Target, an SgcJ/EcaC family oxidoreductase from Paracoccaceae: MRPMIAAAALLALSACASDMGMPGAMDGIADSSARFEAAFNAGDADALAALYTADAVALPPGAARVEGRDAIRDLWQGVFDSGVSDLNLTTESIRDNGANATELGRLTLTAPDGIGGRVTAYGKYIVLWERDGEGVWRLKWDIWNTQEGPG

Starting minibinder, 90 residues: DDDYFDFKSEDDFDKFEEYLEDRGIEVERERESFEFDDGSAMRIATYELSDGRQVTVAYQVDKDGEILSFVVLDFDDDELDDYDFEFELR

The site lay on the target's β-strands and its Pro60–Arg65 loop. Nonpolar Leu59, Leu104, Ile126, Leu128, Trp141 and Ile143 sat alongside polar Arg95, Asn97, Asn100 and Thr102. The binder covered it with four strands, the fourth making backbone hydrogen bonds to target Lys124 and Asn145.

All structures and binding effects described here came from computation rather than measurement. Mutations refer to the binder, and each design was compared with its parent, the best design up to that point.

## Design 1

Glu32Asp + Phe36His + Phe70Tyr + Leu73Phe was predicted to impair binding severely. In the parent, Glu32 formed a salt bridge with target Arg65, Phe36 lay against target Asn97, Asn100, Thr102 and Leu128, and Leu73 met target Leu59 and Ile143. Phe70 bonded through its backbone to target Lys124. No reliable complex emerged, and no single mutation could be blamed.

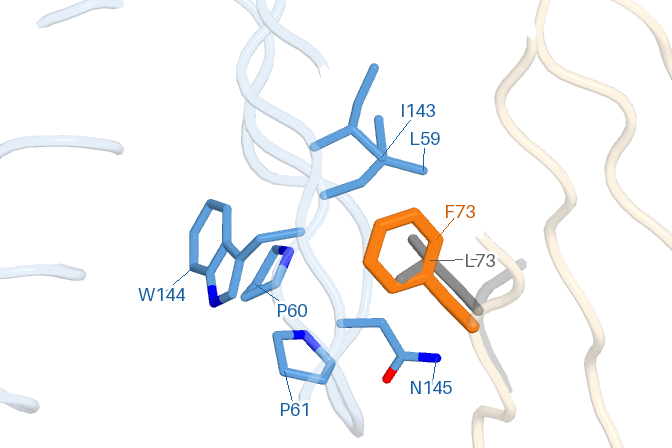
Leu73Phe near target Leu59, Ile143 and Trp144, with the old side chain gray, the new one orange and target residues blue. In every panel, a dashed line is a polar contact in that particular model; a bond that most other predictions lack is treated as absent in the text.

## Design 2

For Ala58Val, the predicted effect was strongly negative. Ala58, on the third strand, rested against target Ile143. The valine variant could not be placed with confidence, suggesting too little room for a branched side chain.

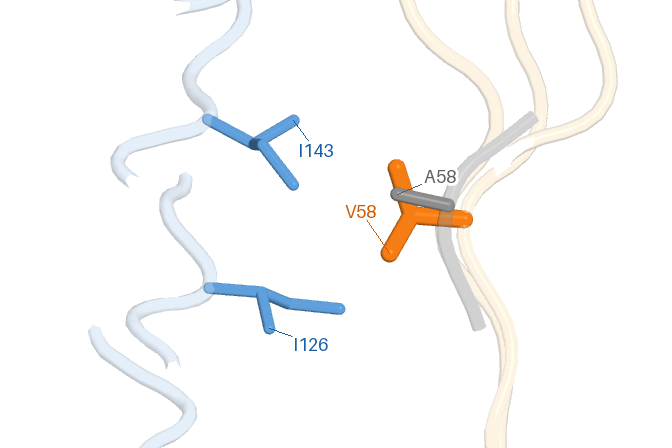
Ala58Val beside target Ile126 and Ile143.

## Design 3

Gln54Arg was predicted to improve binding and was carried forward. Neither residue at this third-strand position touched the target consistently, so contacts did not explain the gain. Added positive charge on a very acidic binder may have helped indirectly.

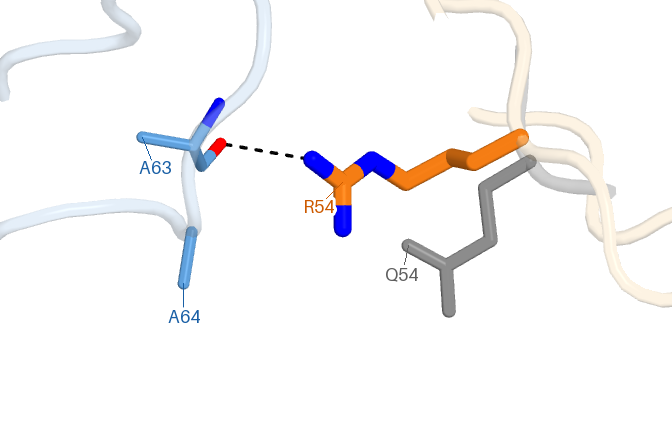
Gln54Arg with target Ala63 and Ala64.

## Design 4

Glu32Gln + Met42Gln + Gln60Ser + Leu73Ile had a large negative predicted effect. The set removed the charge paired with target Arg65 and made Met42 polar where it met target Ile126, Val127, Leu128 and Trp141. It also shortened Gln60, which hydrogen-bonded to target Thr102, and reshaped Leu73. Any of these could have contributed, and the binding mode was unresolved.

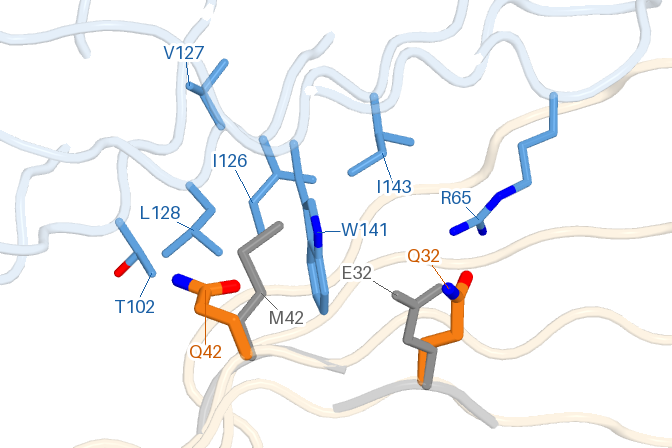
Met42Gln and Glu32Gln laid onto the parent's pose, with target Arg65, Ile126 and Trp141.

## Design 5

Glu32Met + Phe36Glu + Ile44Met + Leu73Lys was predicted to impair binding greatly. Methionine could not keep the salt bridge to target Arg65, and charges replaced the nonpolar Phe36 and Leu73. Ile44 had fitted against target Leu59, Trp141 and Ile143. Disrupted packing was a plausible cause, though the model gave no trustworthy arrangement to inspect.

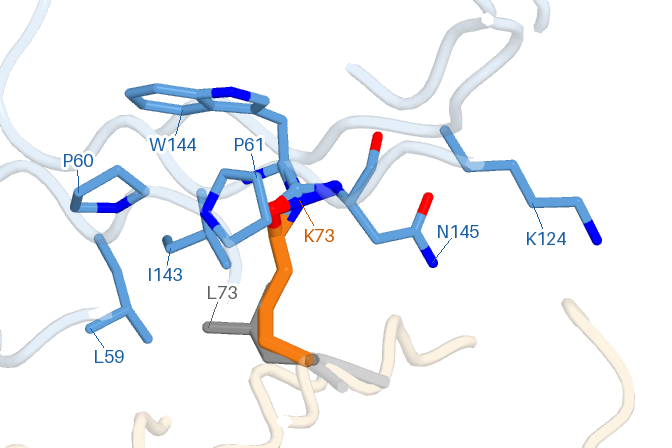
Leu73Lys near target Leu59, Ile143 and Trp144.

## Design 6

The predicted effect of Met42Phe was sharply negative. On the second strand, flexible Met42 nestled among target Thr102, Ile126, Val127, Leu128 and Trp141. The variant's docking was uncertain; in this parent, a rigid ring may have been hard to accommodate.

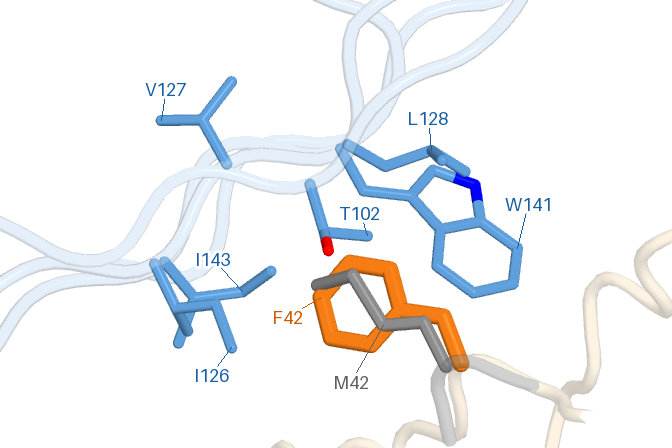
Met42Phe among target Thr102, Ile126, Leu128 and Trp141.

## Design 7

Ser40Leu was predicted to impair binding heavily. Ser40, on the second strand, only grazed target Arg95 and Asn97. A bulky hydrocarbon perhaps crowded this polar edge, but no dependable complex was available to confirm it.

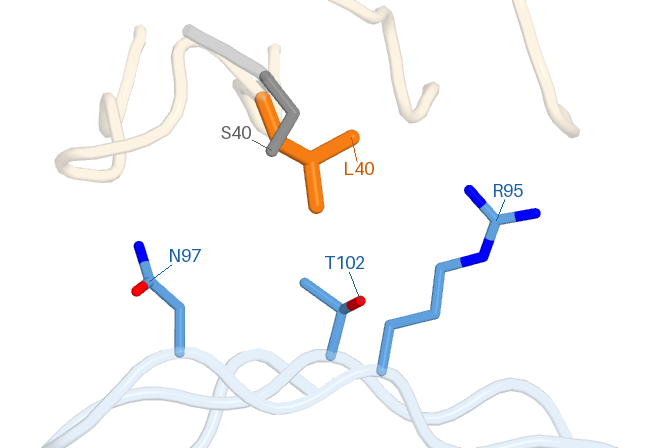
Ser40Leu near target Arg95, Asn97 and Thr102.

## Design 8

With Phe34Tyr, the predicted effect was strongly negative. Both rings lay against target Asn100, Leu128, Lys140 and Trp141 from the first strand, and tyrosine added a hydrogen bond to Asn100. The contacts therefore did not account for the loss. Taking the hydroxyl out of water may have cost more than the bond repaid.

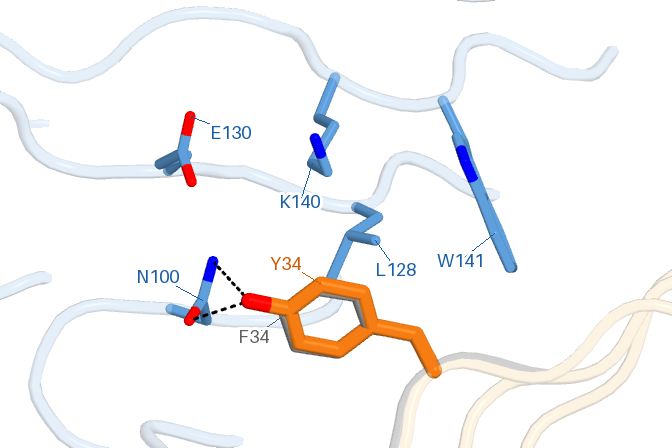
Phe34Tyr among target Asn100, Leu128, Lys140 and Trp141.

## Design 9

Glu32Asp + Phe36Met + Met42Ala + Asp74Lys was predicted to impair binding by a wide margin. It shortened the partner of target Arg65, removed the ring beside target Leu128, cut away most of Met42, and reversed a loop charge that brushed target Gly62 and Thr146. Lost nonpolar surface was one possible cause, but the mutations were not separable and the pose was unreliable.

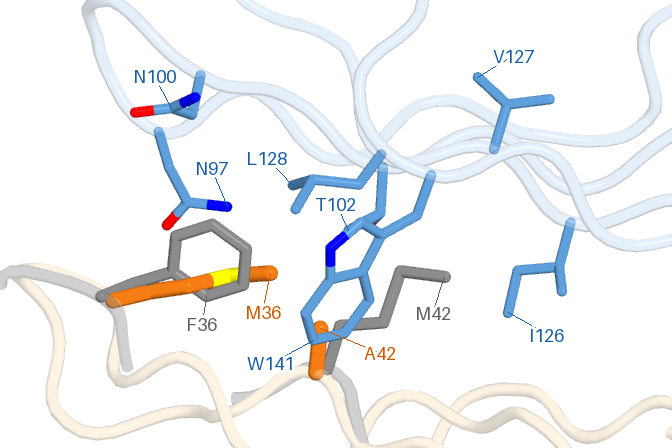
Phe36Met and Met42Ala laid onto the parent's pose, with target Thr102, Leu128 and Trp141.

## Design 10

Phe36Ile had a large negative predicted effect and left the binder without a well-defined position. The first-strand ring had spanned target Asn97, Asn100, Thr102 and Leu128. Isoleucine is also hydrophobic, so the ring's size and flatness probably mattered.

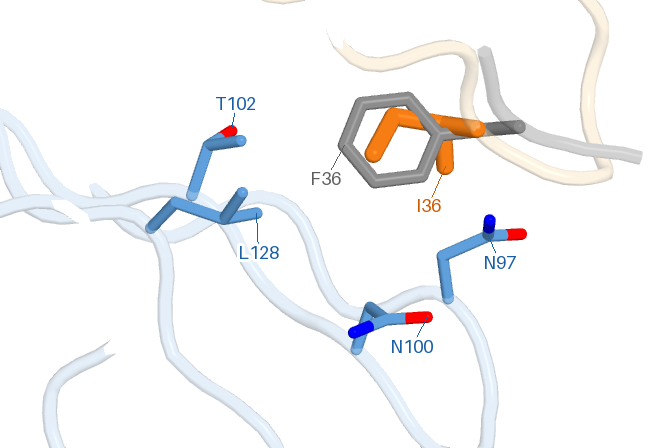
Phe36Ile beside target Asn97, Asn100, Thr102 and Leu128.

## Design 11

Gln60Ile was predicted to improve binding, and this design became the parent. Isoleucine gave up the hydrogen bond to target Thr102 but kept contact with Thr102 and Ile126. A nonpolar, β-branched residue likely suited both these neighbors and the binder's own third strand.

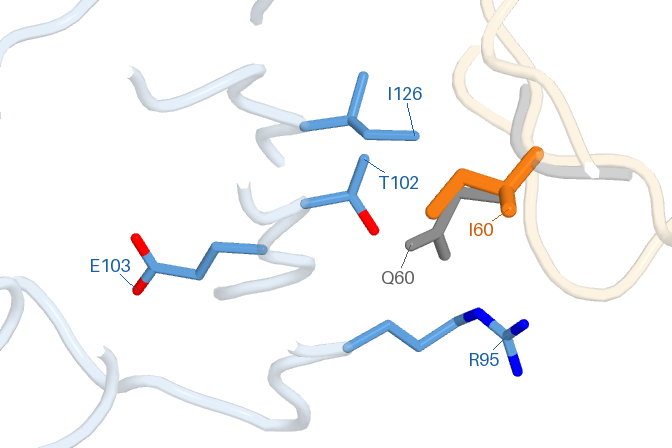
Gln60Ile near target Thr102 and Ile126.

## Design 12

For Ile60Met, the predicted effect was negative. Methionine still reached target Thr102 but lost target Ile126. Nonpolar character alone seemed insufficient, with isoleucine's compact shape fitting better.

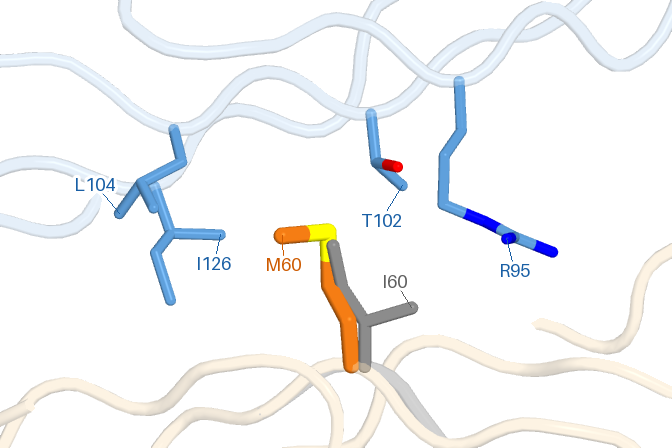
Ile60Met near target Thr102, Leu104 and Ile126.

## Design 13

Arg90Lys had an essentially neutral predicted effect and was not kept. The terminal arginine lightly touched target Lys124, whereas lysine made no lasting contact. Elsewhere, binder Asp74 gained a hydrogen bond to the backbone of target Gly62, with no apparent net benefit.

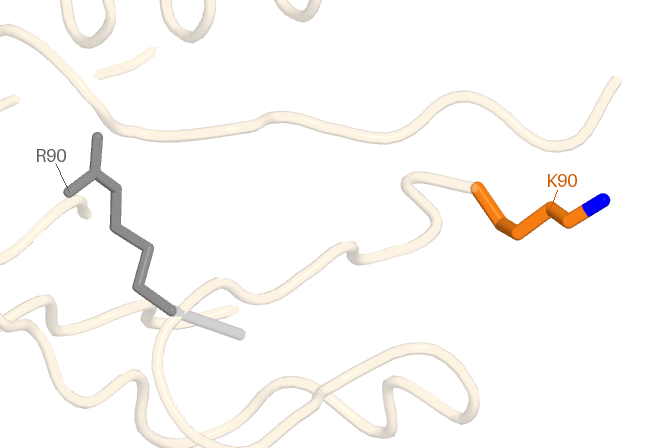
Arg90Lys with the parent laid onto the new pose, and no target residue close enough to draw.

## Design 14

Met42Phe + Ser69Glu + Phe70Tyr + Leu73Gln was predicted to improve binding, and all four were carried forward. Phe42 kept methionine's contacts and added target Ile143. Where Ser69 had only skimmed target Leu104 and Ile126, Glu69 lay against Leu104, hydrogen-bonded to target Ser93 and formed a salt bridge with target Arg95, which binder Asp38 relinquished. Tyr70, like Phe70, made only glancing contact. Gln73 traded some of leucine's packing for hydrogen bonds to the backbone of target Leu59 and Trp144, while staying against Ile143.

No mutation could be credited individually. Met42Phe alone had been strongly unfavorable in design 6, so its fit presumably depended on its companions or on Ile60, acquired in between.

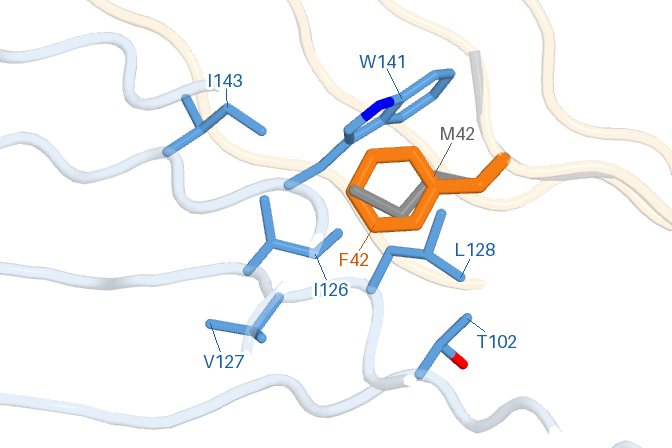
Met42Phe with target Ile126, Leu128, Trp141 and Ile143.

## Design 15

Tyr59Trp was predicted to impair binding markedly. Both third-strand rings made only marginal contact with target Ile126, and binder Tyr70 even gained a backbone hydrogen bond to target Lys124. The interface offered no explanation; the larger ring may have strained the binder's own fold.

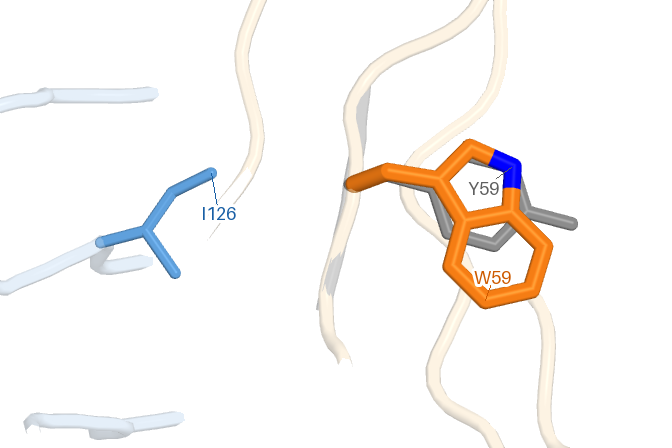
Tyr59Trp near target Ile126.

## Final design and target preferences

Design 14 was the best overall, with a confidently modelled interface and far better predicted binding than the start. It carried Met42Phe + Gln54Arg + Gln60Ile + Ser69Glu + Phe70Tyr + Leu73Gln.

Final sequence: DDDYFDFKSEDDFDKFEEYLEDRGIEVERERESFEFDDGSAFRIATYELSDGRRVTVAYIVDKDGEILEYVVQDFDDDELDDYDFEFELR

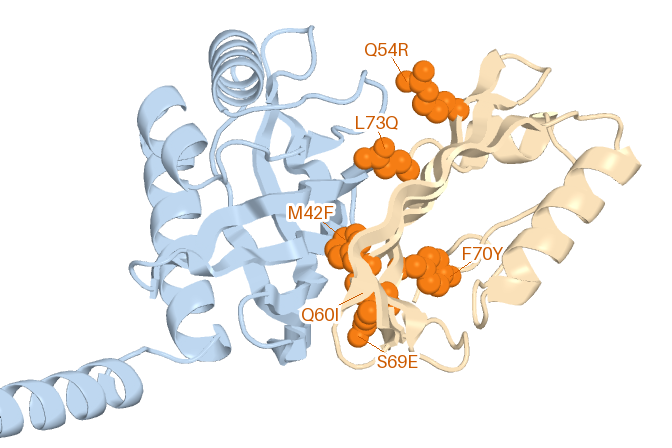
The final complex, with the target pale blue, the binder pale orange and side chains differing from the start as orange spheres.

The predictions favored a closely fitted nonpolar center over target Ile126, Leu128, Trp141 and Ile143. On the binder, that meant phenylalanine at 34 and 36, alanine at 58 and isoleucine at 60, supported by Ile44 and Val71. Position 42 took methionine or, in the final context, phenylalanine.

Around that center, the favored design placed acids at 32 and 69 against target Arg65 and Arg95, glutamine at 73 against the target's backbone, and Val72 in a backbone bond with target Asn145. None of these was tested alone. Arg54 was favored without steady contact.

The predictions argued against extra bulk at binder positions 40, 58 and 59, a hydroxyl on the ring at 34, loss of the ring at 36, and methionine in place of Ile60.